The target is a PilZ domain-containing protein from Planctomyces sp. SH-PL14.

Target sequence: MSLIPEPYPEGMLVLSRSVRESFVVDESIVFTVRRIGTIRATLVRTTADMPFGAEVEIHVDGLRDIGPGLRAVMFPSRPGRIRIGVVASPERHIRRLNPFERPVRPRPPSHDGTASP

Starting antibody Fv, with heavy (HC) and light (LC) chains each numbered sequentially: VH: QVQLVQSGAEVKETGESLNISCKVSGNSDSFFTVSWVRQMPGNGLEWMGRIIAVLSETNYRPSFQGHVTISADKSTSTAYLQWRSLKASDTAMYYCARPVSVYSKERGKEERYSIWGQGTMVTVSS VL: EIVMTQSPLTLPVTPGAPASISCRSSQSLVDDDGDTLLDWYLQKPGQSPQLLIYLASNRASGVPDRFSGSGSGTDFTLKISRVEAEDVGVYYCMQSLYDLDFGQGTRLEIK

A model of the two together, with the target as the first chain:
């Protein structure tokens, strides 16, 4: 039997990013690093419906909601970089946005309920 | 609401091994980093190192590197501080602690506090 | 690796009098977000350390308003406007910009 529940049953994906770098969820929700502090950092969440984005804050002290079904925490890193732990259900697709991609425009949503398991 | 509960006091002899523990109780979403802090008798606080428990990643103050091992067991939400061979100079109070971060500078006015275990006294006689 | 220097190391105070404790860091504690990563702790006799002031000037939950923190960069001050008997203990400044470093501590005593 499991005597102690796992803190993160969905698992955690850890990404390393610098300021202005991004990751994307379900090819539709783009998170761009705006500012990196020691105990907190600011990301900009951009979607097709909100192309100018909204700020979300992540912290070293615990998980914070950053979007629907998405939670994140930061881990200490070298100056100018951040490590972001992202917690989401396994069907969510999370990847870094490559430097040669066009990161300014959000991609059309790939998660529309029909992709649910 | 979150507490750090440490194992009981230890009386040991030079050369013995020791493993002391720090159990996290409460909501696990708030526990990603545990630090160990030493306080020698009559002296101040000294940071020894930390573990990012979810990653099993450690960082040590250089003076403690190789002299102690910091580890964690995620399934029991417990951090550990271990010696392979105790020295008389290891006689001290040992605290585990979790750092407190500011949620927002000027928005929401979140409550801020630190979390410290009750301490584990280790006495090493020669 | 950041040296934290407190003064005085022992501070005898008459009840009701003000007290002031100084802390200097060997390098600036301001991060790229503009936060000053300097905290103050009180360790009362027989107790674990407890947070008093975070980010240089903010009182932690439950801390009376007679405690205040100030300073920036490398020079910091903790003030107690009127010392009470319950304030006895050792006060530490702590930096959290890069790992953690504590000052030597200031023992506040009632004379």

All structures here are predicted, and every binding outcome is computed from their interfaces rather than measured.

## Mutant 1: CDR-H1 and CDR-H2

The HC S30N + HC L55G mutant is predicted to bind the target far worse than the starting design, which remains the reference. In the reference, HC S30 makes no steady contact with the target, while HC L55 rests against target V14 and F75. The mutant cannot be placed on the target with confidence, so its contacts are unknown. Glycine removes the hydrophobic side chain and loosens the backbone, which makes HC L55G the likelier cause, but the two substitutions are not tested separately.

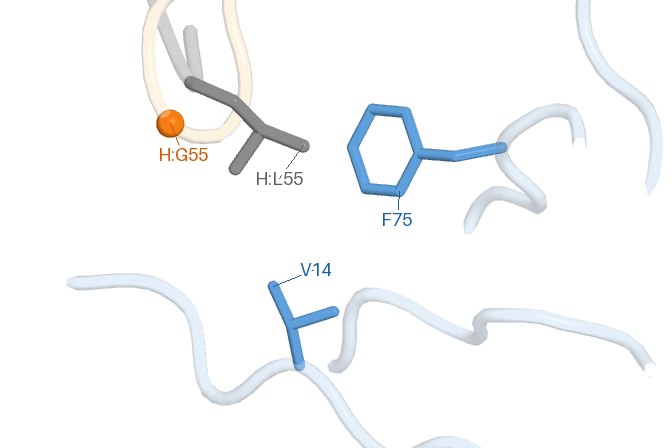
HC L55G near target V14 and F75, with the mutant laid onto the earlier design's pose, the old side chain in gray, the new residue in orange and target residues in blue. The close-ups each come from a single predicted structure, whose polar contacts are dashed; the text counts only contacts that most of the models share.

## Mutant 2: CDR-H1

According to the prediction, HC F32N makes the binder worse at holding the target, and the reference is unchanged. HC F32 lies against a largely hydrophobic patch formed by target Y8, M12, L63, V73 and F75. With asparagine, no reliable pose emerges. A small polar amide probably cannot replace the ring's broad nonpolar surface.

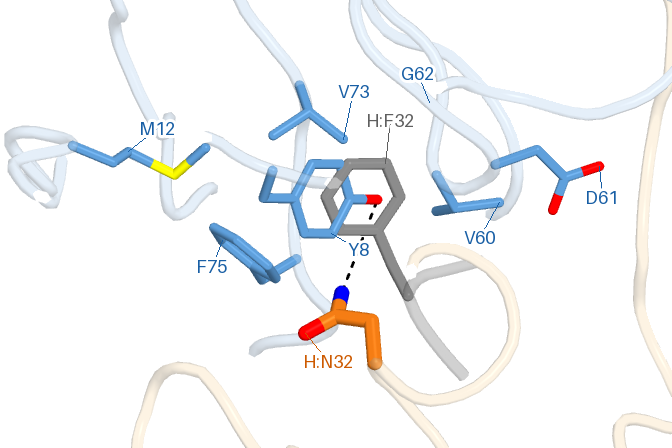
HC F32N with target Y8, M12, V60, D61, G62, V73 and F75.

## Mutant 3: CDR-H2 and CDR-L1

With HC V54A + LC L37F, the predicted affinity for the target falls sharply, so neither substitution is kept. In the reference, HC V54 touches target Y8, M12 and F75, and LC L37 sits against target T38. The mutant's placement is again uncertain. Alanine could leave a gap, or phenylalanine could crowd target T38, and this pair alone cannot distinguish the two.

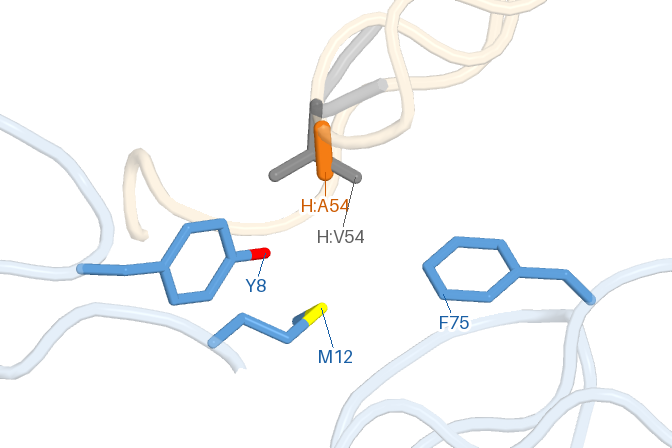
HC V54A near target Y8, M12 and F75, with the mutant laid onto the earlier design's pose.

## Mutant 4: CDR-H1 and CDR-L1

The HC F31Y + LC D32L mutant is predicted to bind better and becomes the reference. HC F31 has no stable target contact, whereas the tyrosine packs against target M12 and L63. LC D32 only grazes target I36, and the leucine makes no consistent contact.

The pose also shifts. HC V54 leaves target Y8, but CDR-H3 engages more fully: HC P99 meets target D61, HC S101 forms a backbone-to-backbone hydrogen bond with that same residue, and HC E110 reaches target H59. The gain may come from this reseating, and neither substitution can be credited alone.

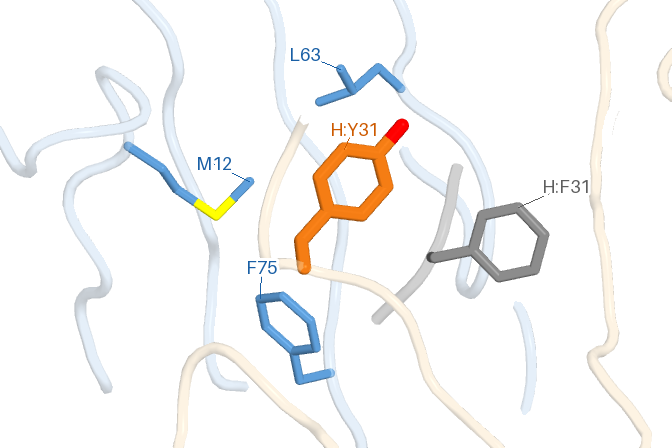
HC F31Y with target M12, L63 and F75, the old binder laid onto the new pose.

## Mutant 5: CDR-H3

According to the prediction, HC E110L makes the binder better at holding the target, and it is carried forward. The glutamate touches target H59 and forms a salt bridge with target R64. Leucine gives up the bridge and packs across target I39, R40 and H59. Nearby, HC S101 gains a hydrogen bond to the backbone of target V60, and HC Y103 meets target H59. Covering this surface with an uncharged side chain appears to be worth more than the ion pair.

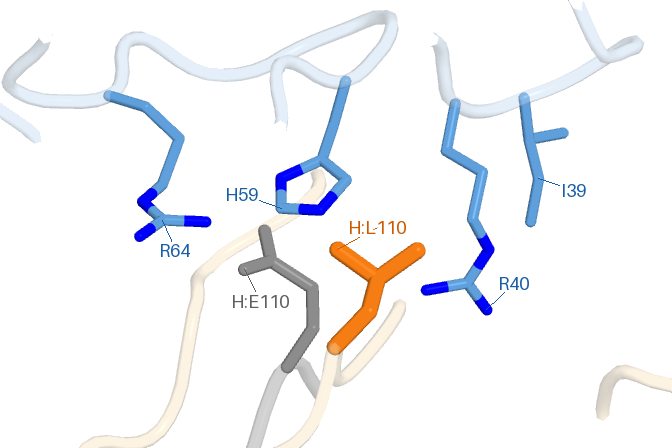
HC E110L with target I39, R40, H59 and R64.

## Mutant 6: CDR-H3

With HC S101Q, the computed affinity drops steeply, and the serine stays. HC S101 sits against target D61 and hydrogen-bonds to the backbones of target V60 and D61. Glutamine still touches target D61 but makes neither bond, and the pose moves.

HC V102 picks up target H59 and a backbone hydrogen bond to target R64. However, HC P99 loses target D61, HC Y103 loses target H59, and the salt bridge from HC R112 to target D61 breaks. A long, flexible polar side chain seems to disturb the serine's arrangement without adding useful packing.

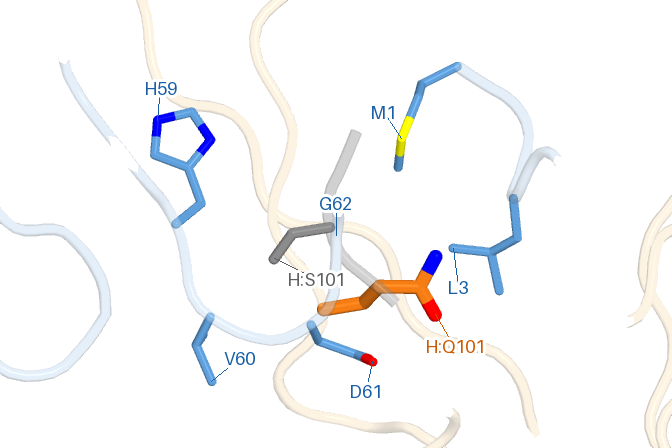
HC S101Q with target M1, L3, H59, V60, D61 and G62.

## Mutant 7: CDR-H2

The HC E57R mutant is expected to bind worse than the reference and is dropped. HC E57 forms a salt bridge with target R83, and arginine instead puts a positive charge beside that residue. Replacing attraction with repulsion is the likely explanation.

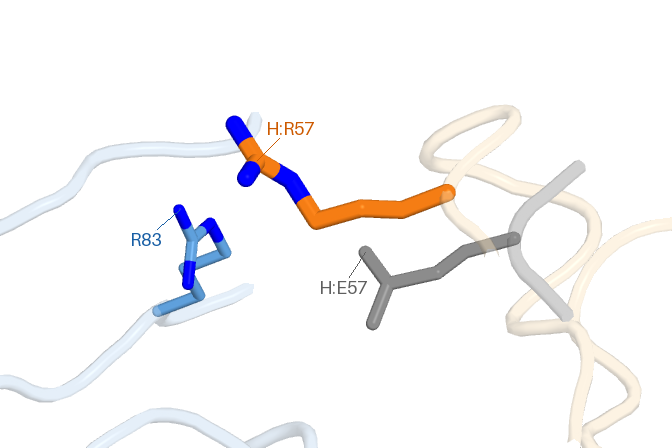
HC E57R with target R83.

## Mutant 8: CDR-L1

The prediction has LC D33F holding the target better, making this mutant the reference. The aspartate forms a salt bridge with target R35 and touches target G37. Phenylalanine spreads over target R35, G37, R40 and A41, and its backbone hydrogen-bonds to target R35. HC S101 also takes over from HC Y103 in contacting target H59.

Arginines offer flat guanidinium groups and aliphatic stems that can pack against a ring. That may be why an aromatic residue outperforms an acid here, despite the positive charges around it.

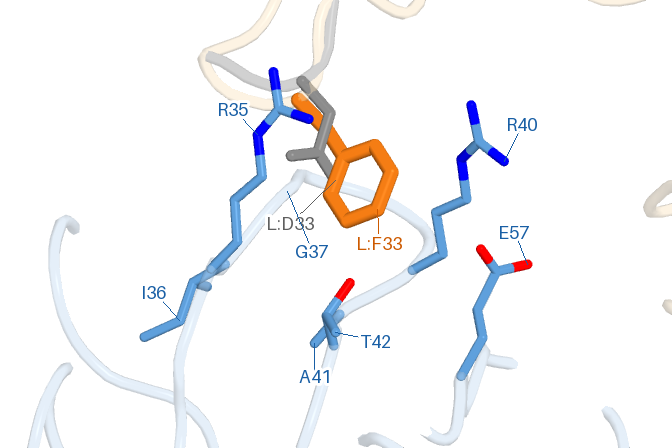
LC D33F with target R35, I36, G37, R40, A41, T42 and E57.

## Mutant 9: CDR-H3

With HC S101F, the modelled affinity stays about where it is, and the reference does not change. The serine packs against target H59 and D61 and bonds to the backbones of target V60 and D61. Phenylalanine keeps a backbone hydrogen bond to target D61 and lays its ring against target I39 and V60.

As the pose shifts, HC R50 gains target P76, HC V100 gains target D61 and HC Y103 regains target H59. HC P99 and HC R112 lose target D61, and LC L37 loses target I39. The new packing seems to balance the losses, so size alone is unlikely to explain the glutamine result.

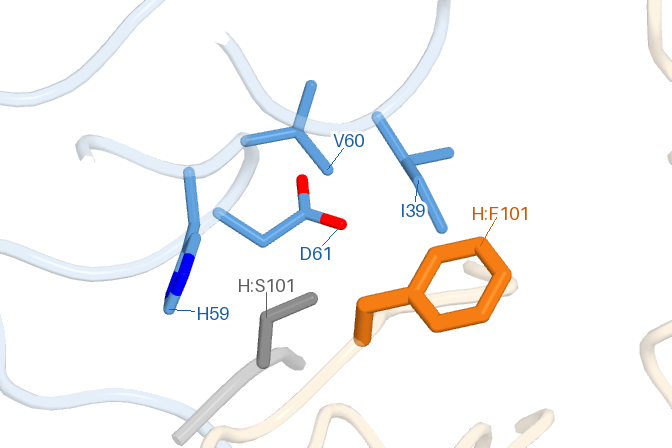
HC S101F with target I39, H59, V60 and D61.

## Mutant 10: CDR-H1 and CDR-H3

The HC N27D + HC S101T + HC Y103P mutant is predicted to bind worse and is set aside. HC position 27 has no steady target contact with either residue. Threonine at HC 101 keeps a backbone hydrogen bond to target D61, but lacks the serine's packing and its bond to target V60. Proline at HC 103 retains the tyrosine's contact with target R64 and adds target H59.

Elsewhere, HC G108 and HC L110 gain contacts with target R40, and HC R50 with target P76. HC L55 slips off target V14, while HC P99 and HC R112 lose target D61. A looser grip around target V60 and D61 may explain the decline, though no single substitution is isolated.

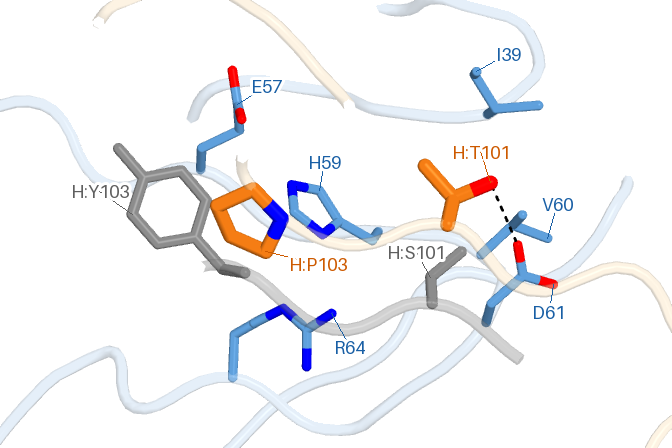
HC S101T + HC Y103P with target I39, E57, H59, V60, D61 and R64.

## Mutant 11: CDR-H3 and CDR-L1

According to the prediction, HC P99L + HC S101F + LC L32D improves the hold on the target, and all three enter the reference. HC P99 packs against target D61, which the leucine only brushes. HC F101 again trades the serine's contacts for packing on target I39 and V60, keeping a backbone bond to target D61. LC 32 returns to its starting aspartate, exchanging a backbone hydrogen bond to target R35 for glancing contact with target R35 and I36.

HC R50, V54 and R98 gain target P76, Y8 and I4, respectively. The HC R112 salt bridge to target D61 is lost, as are the LC D31 hydrogen bond to target T38 and the LC L37 contact with target I39. Since HC S101F alone makes little difference, the gain seems to need one or both companions, but the contacts do not show why.

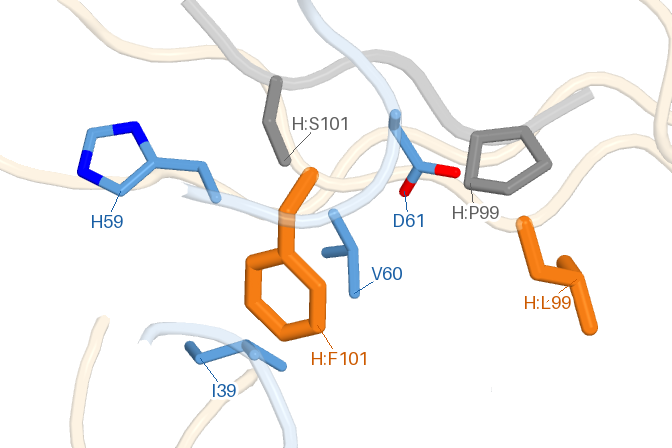
HC S101F + HC P99L with target I39, H59, V60 and D61.

## Mutant 12: CDR-H2

With HC V54A, the predicted affinity is essentially unchanged, and the reference keeps valine. Both side chains touch target Y8 and F75, and the only loss is between HC V100 and target P5. Alanine appears sufficient here. This points toward LC L37F as the problem in mutant 3, although the binder and its pose have changed since then.

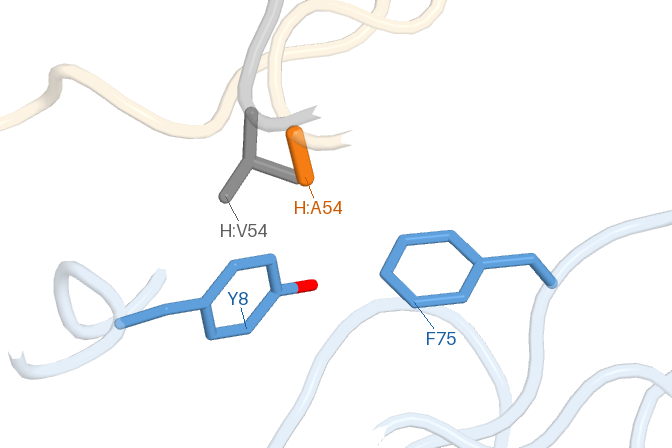
HC V54A with target Y8 and F75.

## Mutant 13: CDR-H1 and CDR-H3

The HC Y31F + HC L110H mutant is expected to bind about as well as the reference and is not adopted. By this stage, neither ring at HC 31 makes steady target contact. Histidine at HC 110 covers target I39, R40 and H59 as leucine does, and adds a hydrogen bond to target H59. That bond may be offset as HC V100, F101 and Y103 lose target P5, V60 and R64, respectively.

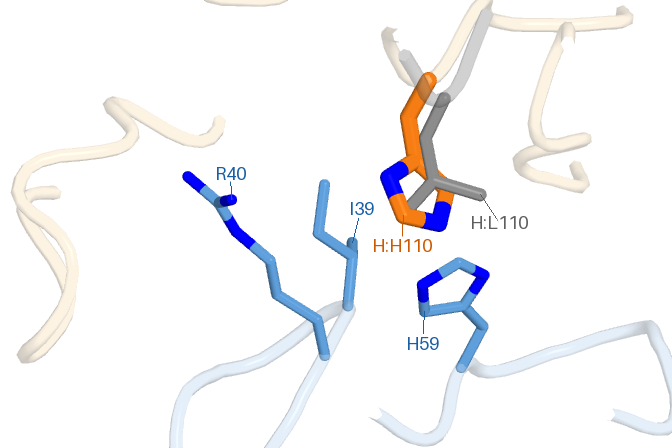
HC L110H with target I39, R40 and H59.

## Mutant 14: CDR-H3 and CDR-L3

In the prediction, HC F101Y + LC L97W leaves the binder no better or worse at holding the target, so the reference stands. Tyrosine reproduces the phenylalanine's packing on target I39 and V60 and its backbone bond to target D61. LC 97 only skims target T38, whether leucine or tryptophan.

HC Y31 gains a hydrogen bond to the backbone of target E10, LC D31 gains one to target T38, and LC Y98 meets target P76, while HC R98 loses target I4. Either ring seems to serve at HC 101.

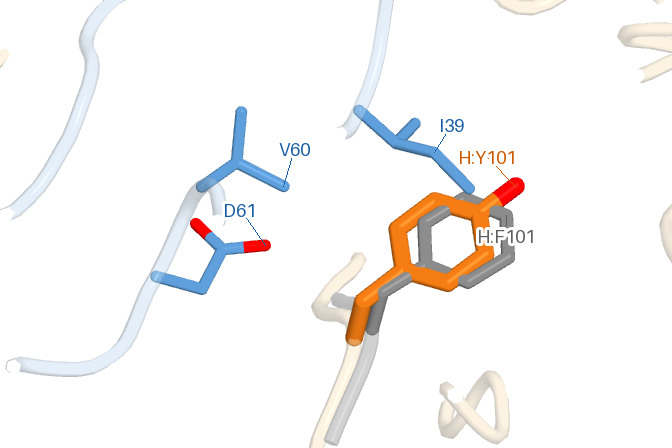
HC F101Y with target I39, V60 and D61.

## Mutant 15: CDR-H3

With HC F101K, the computed affinity falls heavily, and phenylalanine is retained. Lysine keeps the contact with target I39 and the backbone bond to target D61, but loses target V60. HC V54, R98 and Y103 also lose target Y8, I4 and H59, respectively. Although target D61 is acidic, no salt bridge forms. The site probably tolerates a charge poorly beside its hydrophobic residues, and the backbone bond alone does not appear to be enough.

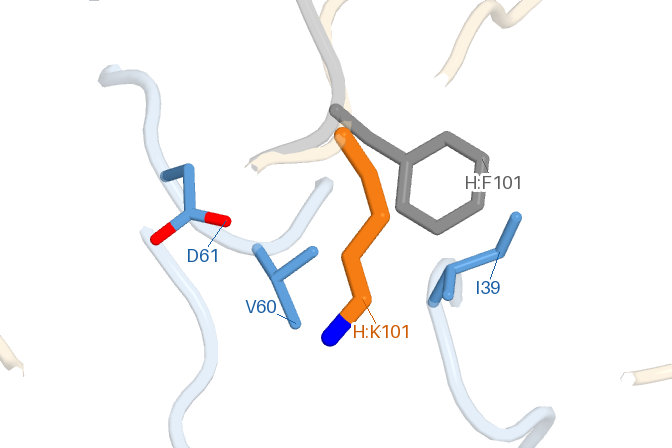
HC F101K with target I39, V60 and D61.

## Final design

The best design overall is mutant 11, which differs from the start by HC F31Y + HC P99L + HC S101F + HC E110L + LC D33F. It is predicted to bind far better than the starting design, and its interface is modelled with confidence.

Final sequence: VH: QVQLVQSGAEVKETGESLNISCKVSGNSDSYFTVSWVRQMPGNGLEWMGRIIAVLSETNYRPSFQGHVTISADKSTSTAYLQWRSLKASDTAMYYCARLVFVYSKERGKLERYSIWGQGTMVTVSS VL: EIVMTQSPLTLPVTPGAPASISCRSSQSLVDDFGDTLLDWYLQKPGQSPQLLIYLASNRASGVPDRFSGSGSGTDFTLKISRVEAEDVGVYYCMQSLYDLDFGQGTRLEIK

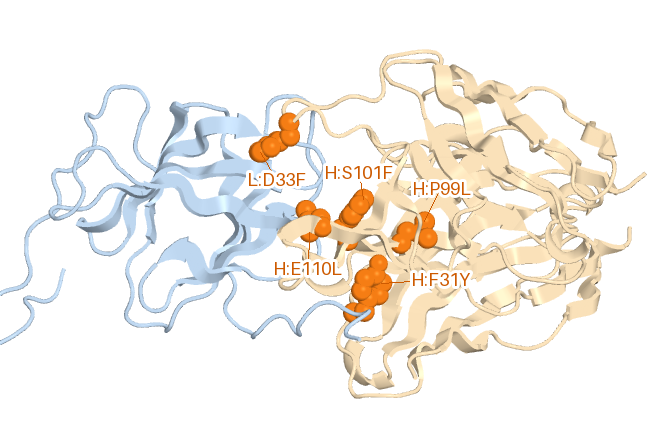
The final complex, with the target in pale blue, the binder in pale orange and side chains that differ from the start as orange spheres.

## What the target wants

The predictions favor packing over the surface from target R35 to T42 and around target H59, V60 and D61. LC 33 does better with an aromatic ring than an acid. HC 110 favors leucine over glutamate, and histidine appears tolerated. HC 101 suits phenylalanine or tyrosine against target I39 and V60, or a small serine that bonds to the target backbone. All of these keep a backbone hydrogen bond to target D61.

On the target F75 and P76 side, the favored design keeps hydrophobic residues at HC 52, 54 and 55, with alanine sufficient at HC 54. HC 57 should stay acidic opposite target R83. The final design also pairs LC D35 with target R40 and LC D31 with target T38, though neither is tested by substitution.

The predictions disfavor glutamine or lysine at HC 101 and arginine at HC 57. Asparagine at HC 32 is harmful in the starting pose, although HC F32 is not among the final contacts. HC L55G and LC L37F also warrant caution, but each is seen only alongside another substitution.